# Design review: a nanobody against a Roadblock/LAMTOR2 domain protein

The surface this nanobody covers belongs to a Roadblock/LAMTOR2 domain-containing protein from a Xanthomonadales bacterium. It combines the N-terminal helix, which carries both charged and nonpolar side chains, with a leucine-rich patch on neighbouring strands and loops. Every structure and binding outcome described here is computed, and none has been measured.

Target sequence: MSEKDLLVELKRVLNDYLGNVSSTESVFIATLDGHLLLDRSRFEHPLGQVSPMAGSVLGISETLASQLLKQTLQDNIVIMDKNILGLFKVQDKEDSLFFGVICDRLVNLGKMITFAKITTKEINKVLDEQNLM

Starting nanobody: EVQLVESGGGLVQPGGSLRLSCAASGYTPSIFSMGWYRQAPGKGREFVAAIVIGIITVYADSVKGRFTISRDNSKNTVYLQMNSLRAEDTAVYYCAARLDERSEEYYWGQGTQVTVSS

In silico complex, binder last:
């Protein structure tokens, strides 16, 4: 599989989320240090600036959970006046990706999270086919 | 502009190993992907391996399990460790870089010859 084929498969996975959660404004995949891999949007958001900050939020939340509360971080949800930002780990590795979602504030939160978990599993499946080497 | 310099090519016996290096220089705020293509005489360039956003490795099926792509901590140098080399791996190996996921434009190195023969 080539780099181009990888990106096509990941774009399909992101589009599936958009199709399943109609109030989604943006979805993206980035590294924990904030490098954006891919994004898809219905409404423009500054994802080049959001993704580094989201990576930091996720990293601090992981430290709080693991070091202070001795628990495993599951997900990170940031609720704002107009939007909800969800940050979902793709893998439980240090050098891993996260899946980010920006939805309308009125989104069904259960649906947002349920489909985000499905999406992270699909991302892992695509990446595992590449990384088994 | 980005400049790519390969090194590490040479002559090796079948079953041997070789390590290629590619150093990127010039101003670039980020490189989206770096990797390797190869071209045997009379054939087109074919994809070998790439590292995307510094962490995702991708391999052509013909090299999986034998070749390993990696980068140094600076993210400006990429390595291709080639093990269990075969005659069909004989080619000129080119380093390639993309600066943007949306760009179809590749930056290419000069190429380094790898020859696998007795």
């Amino acid at each position: 599989m080539s780099e181009k084929d990888l990106l096509v498969e990941l774009k399909r996975v992101l589009n599936d989320y958009l199709g399943n959660v109609s109030s989604t404004e943006s979805v993206f995949i980035a590294t924990l240090d904030g490098h954006l891999l891919l994004d898809r949007s219905r409404f423009e958001h500054p994802l080049g600036q959001v993704s580094p900050m989201a990576g930091s939020v996720l990293g601090i939340s992981e430290t709080l959970a693991s070091q202070l509360l001795k628990q495993t971080l599951q997900d990170n949800i940031v609720i704002m006046d107009k939007n909800i930002l969800g940050l979902f780990k793709v893998q439980d590795k240090e050098d891993s990706l996260f899946f980010g979602v920006i939805c309308d504030r009125l989104v069904n939160l259960g649906k947002m999270i349920t489909f985000a978990k499905i999406t992270t599993k699909e991302i892992n499946k695509v990446l595992d086919e590449q990384n088994l080497m | 502009e980005v400049q790519l310099v390969e090194s590490g090519g040479g002559l090796v016996q079948p079953g041997g190993s070789l390590r290629l290096s590619c150093a990127a220089s010039g101003y670039t705020p980020s490189i989206f992907s770096m990797g390797w293509y190869r071209q045997a005489p009379g054939k087109g360039r074919e994809f070998v391996a790439a590292i995307v956003i510094g962490i995702i490795t991708v391999y052509a099926d013909s090299v999986k399990g034998r070749f390993t792509i990696s980068r140094d901590n600076s993210k400006n140098t990429v390595y291709l460790q080639m093990n269990s080399l075969r005659a069909e791996d004989t080619a000129v190996y080119y380093c390639a870089a993309r600066l943007d996921e949306r760009s179809e434009e590749y930056y290419w190195g000069q190429g380094t010859q790898v020859t696998v023969s007795s």

Numbering is sequential along each chain and follows no antibody scheme. At the start, the binder's Phe32 in CDR1 and Ile53, Ile55 and Ile56 in CDR2 cover the patch formed by target Leu7, Thr31, Leu37, Leu97 and Leu127. Target Glu3 takes a hydrogen bond from binder Ser33 and a salt bridge from Arg98 in CDR3, while binder Glu101 pairs with target Lys11. Each candidate carries binder substitutions made on the working design, the best so far, and is compared with it.

## CDR2 between the helix and the leucine patch

A50Y is predicted to be very harmful. Binder Ala50, in CDR2, only grazes target Glu3, and with tyrosine there the model finds no reliable placement for the nanobody. The ring probably needs more room than exists beside the helix.

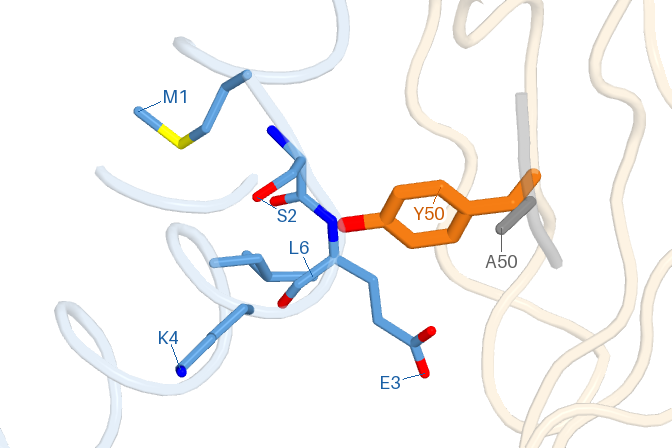
A50Y, with the old side chain in gray, the new one in orange, and target Met1, Ser2, Glu3, Lys4 and Leu6 in blue. The close-ups each come from a single predicted structure, whose polar contacts are dashed; the text goes by what most predictions agree on, which may be fewer bonds.

S30Y+V52L ranks better and becomes the working design. In CDR1, Ser30 has no lasting partner, whereas Tyr30 rests against target His35. In CDR2, Leu52 keeps valine's contact with target Glu3 and also reaches Leu7 and Leu37. Both substitutions plausibly bury more surface, and their contributions cannot be separated.

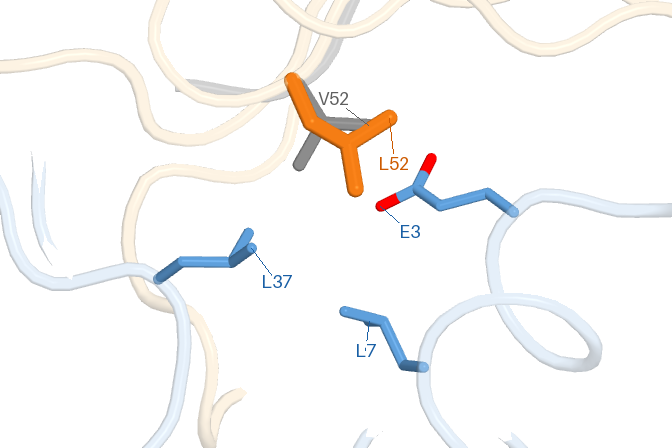
V52L beside target Glu3, Leu7 and Leu37.

With I56V, the modelled interaction gets stronger, and the substitution is kept. Binder Ile56 lies against target Leu37, Leu97 and Leu127, while the shorter valine only brushes these and Leu6. Elsewhere, binder Val58 leaves target Ser2, and binder Glu101 moves away from the like-charged target Asp39. Relief of crowding or repulsion may contribute, but the contacts do not clearly explain the gain.

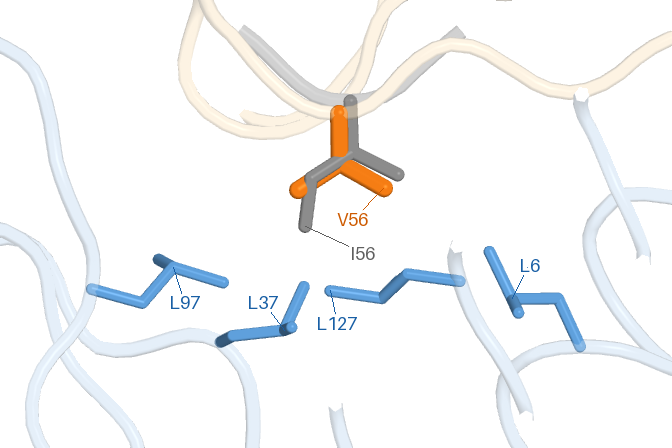
I56V among target Leu6, Leu37, Leu97 and Leu127.

Y30G+V56A+V58I is far less likely to bind, by the model. The residues it replaces meet target His35 (Tyr30), the leucine patch (Val56), and Glu3, Leu6 and Gln130 (Val58, in CDR2). No dependable complex emerges, so the damage cannot be assigned to one substitution.

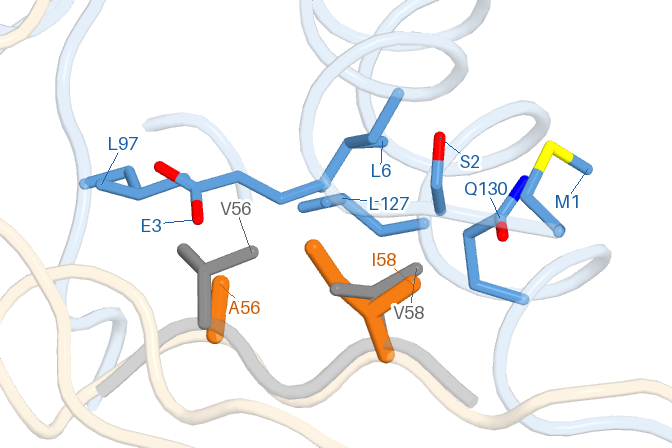
V56A and V58I near target Glu3, Leu6, Leu97, Leu127 and Gln130.

Y30I+V58I ranks far worse. Binder Ile30 still touches target His35, and Ile58 retains target Glu3 and Leu6 but loses Gln130. Framework Phe47 also parts from target Glu3. A branched side chain may cover histidine less well than a flat ring, and extra bulk at position 58 may disturb the fit against the helix.

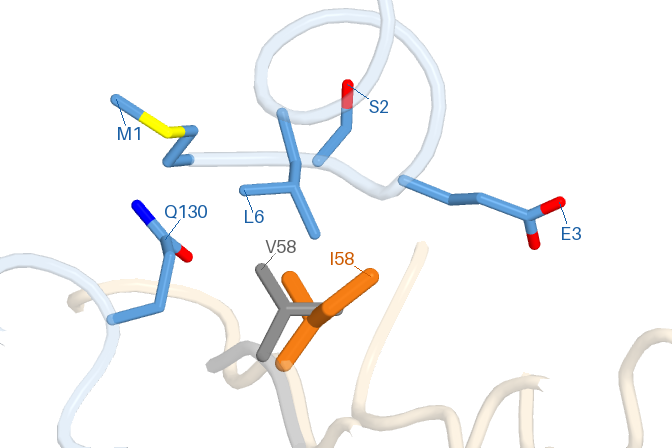
V58I with target Met1, Ser2, Glu3, Leu6 and Gln130.

For A50L+R102H, the modelled interaction gets much weaker. Leu50 presses more closely on target Glu3 than alanine does, but binder Phe47 and Val58 lose that residue, and Leu52 loses target Leu7. In CDR3, His102 gives up arginine's salt bridge to target Asp39. Crowding, the missing charge pair or both could be responsible.

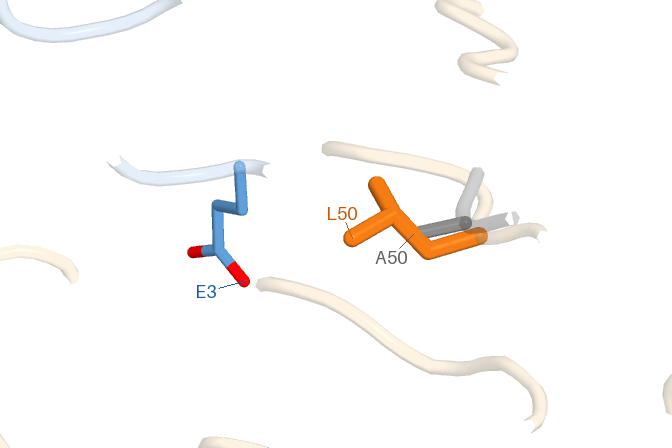
A50L next to target Glu3.

I53F+V56W+R102Y is predicted to be strongly harmful. It puts large rings where binder Ile53 meets target Thr31 and Leu37 and where Val56 skims the leucines, and it removes the positive charge facing target Asp39. The model cannot settle on a binding arrangement, so overfilling of the patch is only one possible cause.

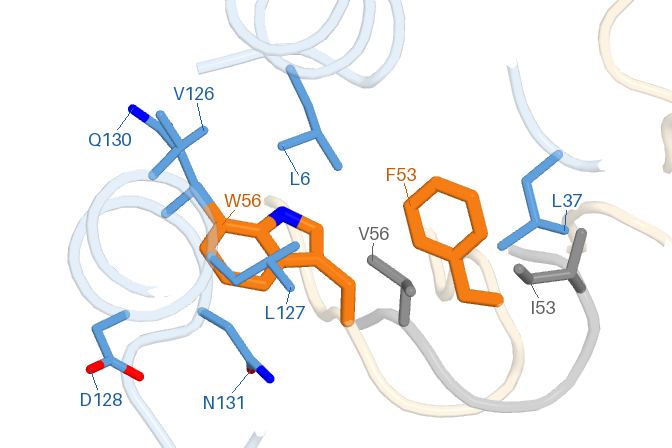
I53F and V56W near target Leu6, Leu37, Leu127, Gln130 and Asn131.

## The strand at target Leu37 and the surroundings of target Glu3

F32V ranks worse. The binder's Phe32 spans target Leu7 and Leu37, whereas valine makes only slight contact with Leu36. CDR3 contacts shift too: Glu101 trades target Leu38 for Leu36 and approaches Asp39, Glu104 loses a salt bridge to target Lys4, and Arg102 gains one to target Glu44. Valine appears too short to do the ring's job.

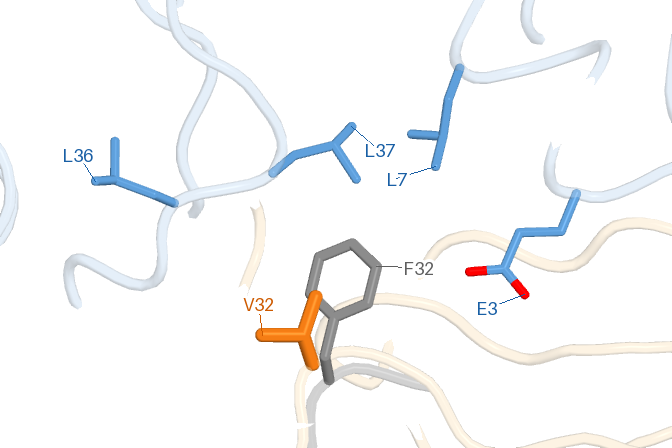
F32V with target Glu3, Leu7, Leu36 and Leu37.

V58I alone makes the nanobody less likely to bind, by the model. Isoleucine keeps valine's partners and adds target Ser2, yet binder Phe47 loses target Glu3, and binder Glu101 leaves target Leu38 and nears Asp39. Even one extra carbon seems to disturb the wider fit. The larger drop with Y30I+V58I suggests that Y30I carries its own cost.

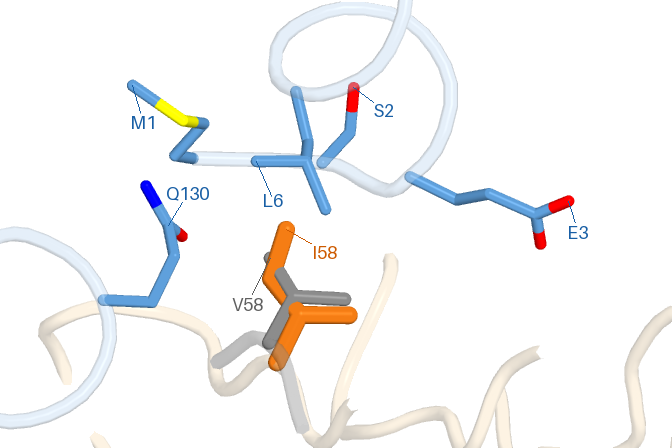
V58I beside target Met1, Ser2, Glu3, Leu6 and Gln130.

F32L+A50L+R98K ranks far worse. It removes the ring over target Leu7 and Leu37, adds bulk beside target Glu3, and replaces the arginine paired with that glutamate. Although lysine preserves the charge, the predicted complex is too uncertain to show which change matters.

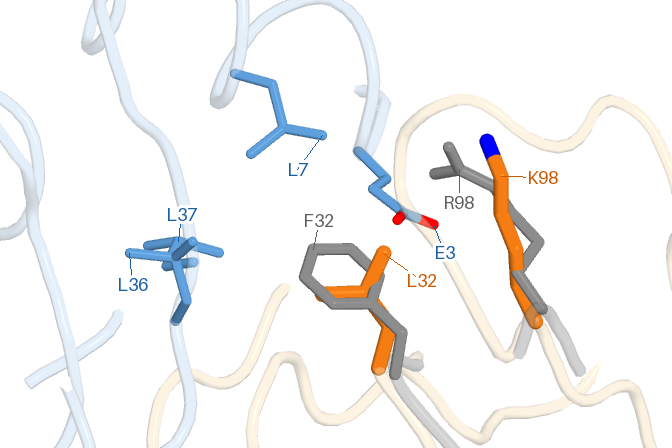
F32L and R98K near target Glu3, Leu7, Leu36 and Leu37.

F32Y is predicted to be helpful and joins the working design. The ring gives up target Leu7 but stays on Leu37, now with a hydrogen bond to that residue's backbone. Binder Ala50 also settles against target Glu3. Tyrosine probably suits this spot because it covers a nonpolar side chain while offering a hydroxyl to the polar main chain.

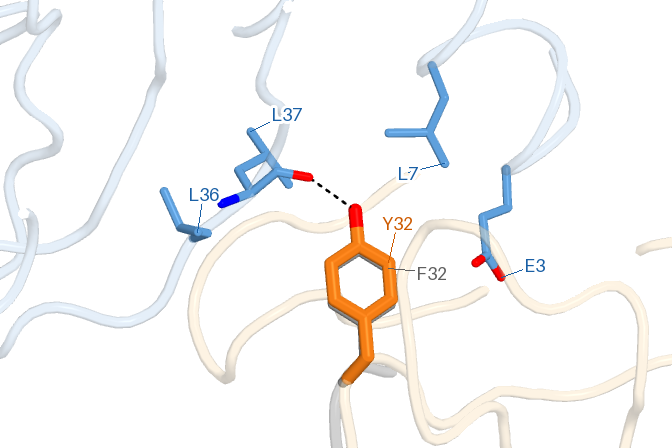
F32Y beside target Glu3, Leu7, Leu36 and Leu37.

Y32W+R98L greatly weakens the modelled interaction. Trp32 looks well accommodated, touching target Leu7 and Leu37 and hydrogen bonding to the backbone of Leu36 and Leu37. Leu98, however, cannot form a salt bridge with target Glu3, which also loses binder Ser33 and Phe47 while gaining a hydrogen bond from binder Tyr106. An uncompensated glutamate is a likely cause, though the tryptophan may share the blame.

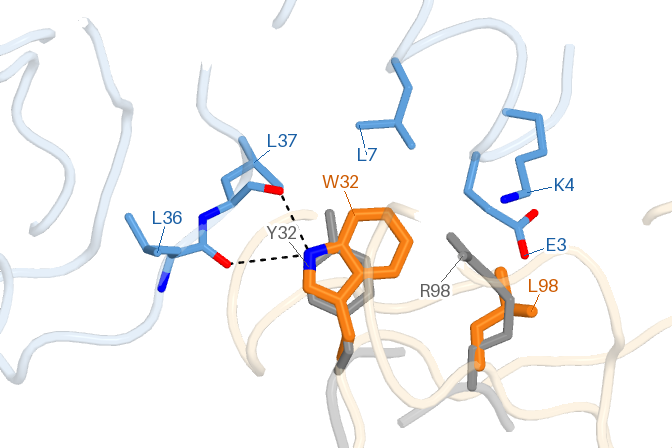
Y32W+R98L with target Glu3, Lys4, Leu7, Leu36 and Leu37.

## CDR2 along the strands and the target's N-terminus

I53V+D100S+Y106K is more likely to bind, by the model, and all three substitutions carry forward. Val53 keeps isoleucine's contacts with target Thr31 and Leu37 but drops His35, and binder Ile55 gains target Ser96. In CDR3, position 100 has no consistent partner before or after, and Lys106 loses tyrosine's faint contact with target Lys4. A more positive CDR3 might suit the target's acidic residues, but the contacts leave the cause open.

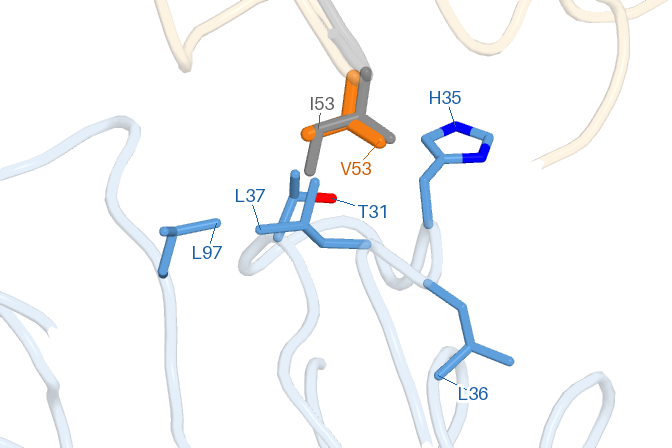
I53V among target Thr31, His35, Leu36, Leu37 and Leu97.

L52F ranks worse. The ring adds target Leu6 to leucine's contacts with Glu3, Leu7 and Leu37. Meanwhile, target Glu3 exchanges binder Ser33 and Arg98 for binder Tyr37 and Lys106, and the salt bridge from binder Glu101 to target Lys11 breaks. The larger side chain seems to gain packing at the expense of the polar network.

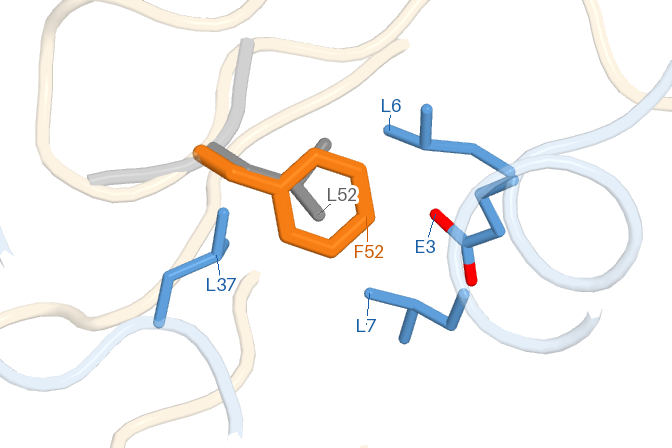
L52F with target Glu3, Leu6, Leu7 and Leu37.

With L52T, the modelled interaction gets far weaker. Threonine hydrogen bonds to target Glu3 and still meets Leu37, but no longer reaches Leu7. Framework Asp61 also loses its hydrogen bond to the backbone of target Met1. The new polar contact apparently cannot replace leucine's nonpolar bridge from helix to strand.

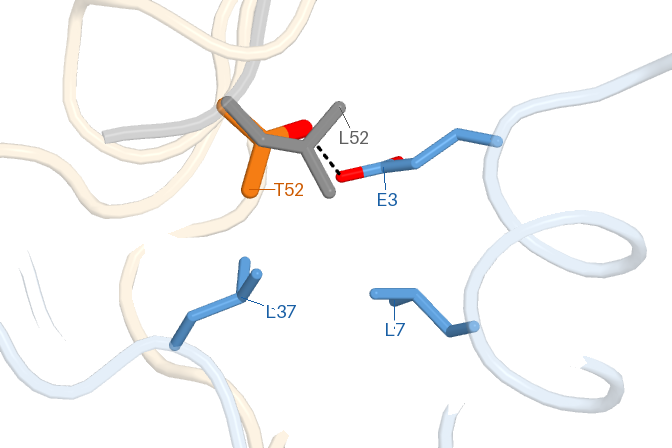
L52T beside target Glu3, Leu7 and Leu37.

V53Q+V58T+R102M is predicted to be harmful. Gln53 leaves target Thr31 for His35 and Leu36, bonding to the latter's backbone, and Thr58 adds hydrogen bonds to target Gln130 and the Met1 backbone. Against that, Met102 forfeits the salt bridge to target Asp39, binder Tyr30 loses target His35, and binder Asp61 loses target Met1. The new bonds may not repay these losses and the cost of taking polar groups out of water.

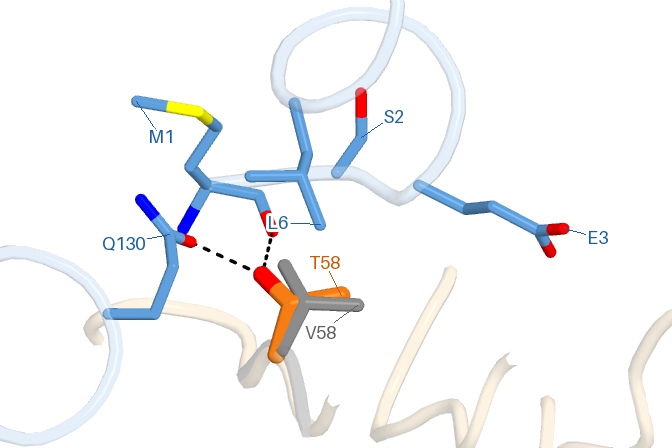
V58T near target Met1, Ser2, Glu3, Leu6 and Gln130.

V58Q ranks far worse. Glutamine hydrogen bonds to the backbone of target Ser2 and Glu3 and still touches Leu6, but valine's contact with target Gln130 disappears. Target Met1 gains binder Phe47 and loses its bond to binder Asp61. As with isoleucine, a larger residue here probably unsettles the fit at the target's N-terminus.

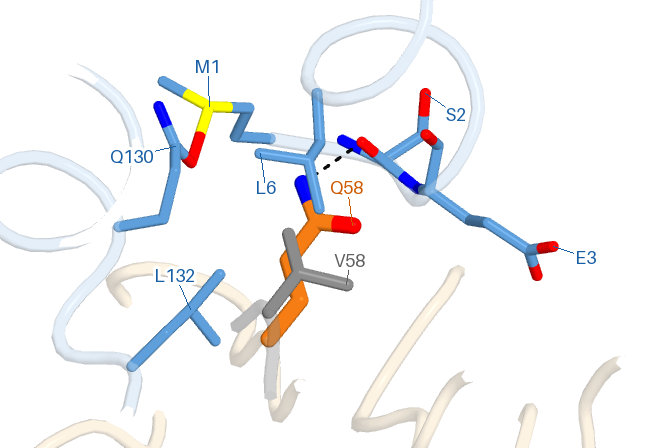
V58Q with target Met1, Ser2, Glu3, Leu6, Gln130 and Leu132.

## The whole interface

The best design overall carries S30Y+F32Y+V52L+I53V+I56V+D100S+Y106K. It ranks far better than the starting nanobody, and its interface is predicted with confidence.

Final nanobody: EVQLVESGGGLVQPGGSLRLSCAASGYTPYIYSMGWYRQAPGKGREFVAAILVGIVTVYADSVKGRFTISRDNSKNTVYLQMNSLRAEDTAVYYCAARLSERSEEKYWGQGTQVTVSS

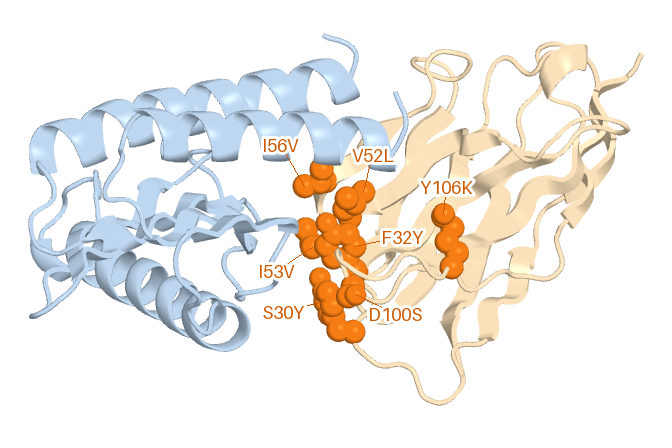
The final complex, with the target in pale blue, the binder in pale orange, and side chains that differ from the start as orange spheres.

The predictions favor a binder that surrounds target Glu3 with polar partners and covers the patch around target Leu37 without overfilling it. At the glutamate, that means binder Ser33 and Arg98, with a small Ala50 and a compact Val58 alongside. Over the patch, they favor tyrosine at binder position 32 for its ring and backbone hydrogen bond, leucine at 52 to span helix and strand, and valine at 56. Binder Tyr30 against target His35 and Val53 against target Thr31 also fit, although each arrives with other substitutions. The best design retains the salt bridges from binder Glu101 to target Lys11 and from binder Arg102 to target Asp39.

The predictions disfavor bulk at binder position 50, side chains larger than valine at 58, a short one at 32, and either an aromatic or a small polar one at 52. Every candidate that replaces binder Arg98 or Arg102 ranks worse, though none isolates that change. An added contact or hydrogen bond is a poor guide on this surface, because several candidates gain one while disturbing existing contacts and are predicted to bind more weakly.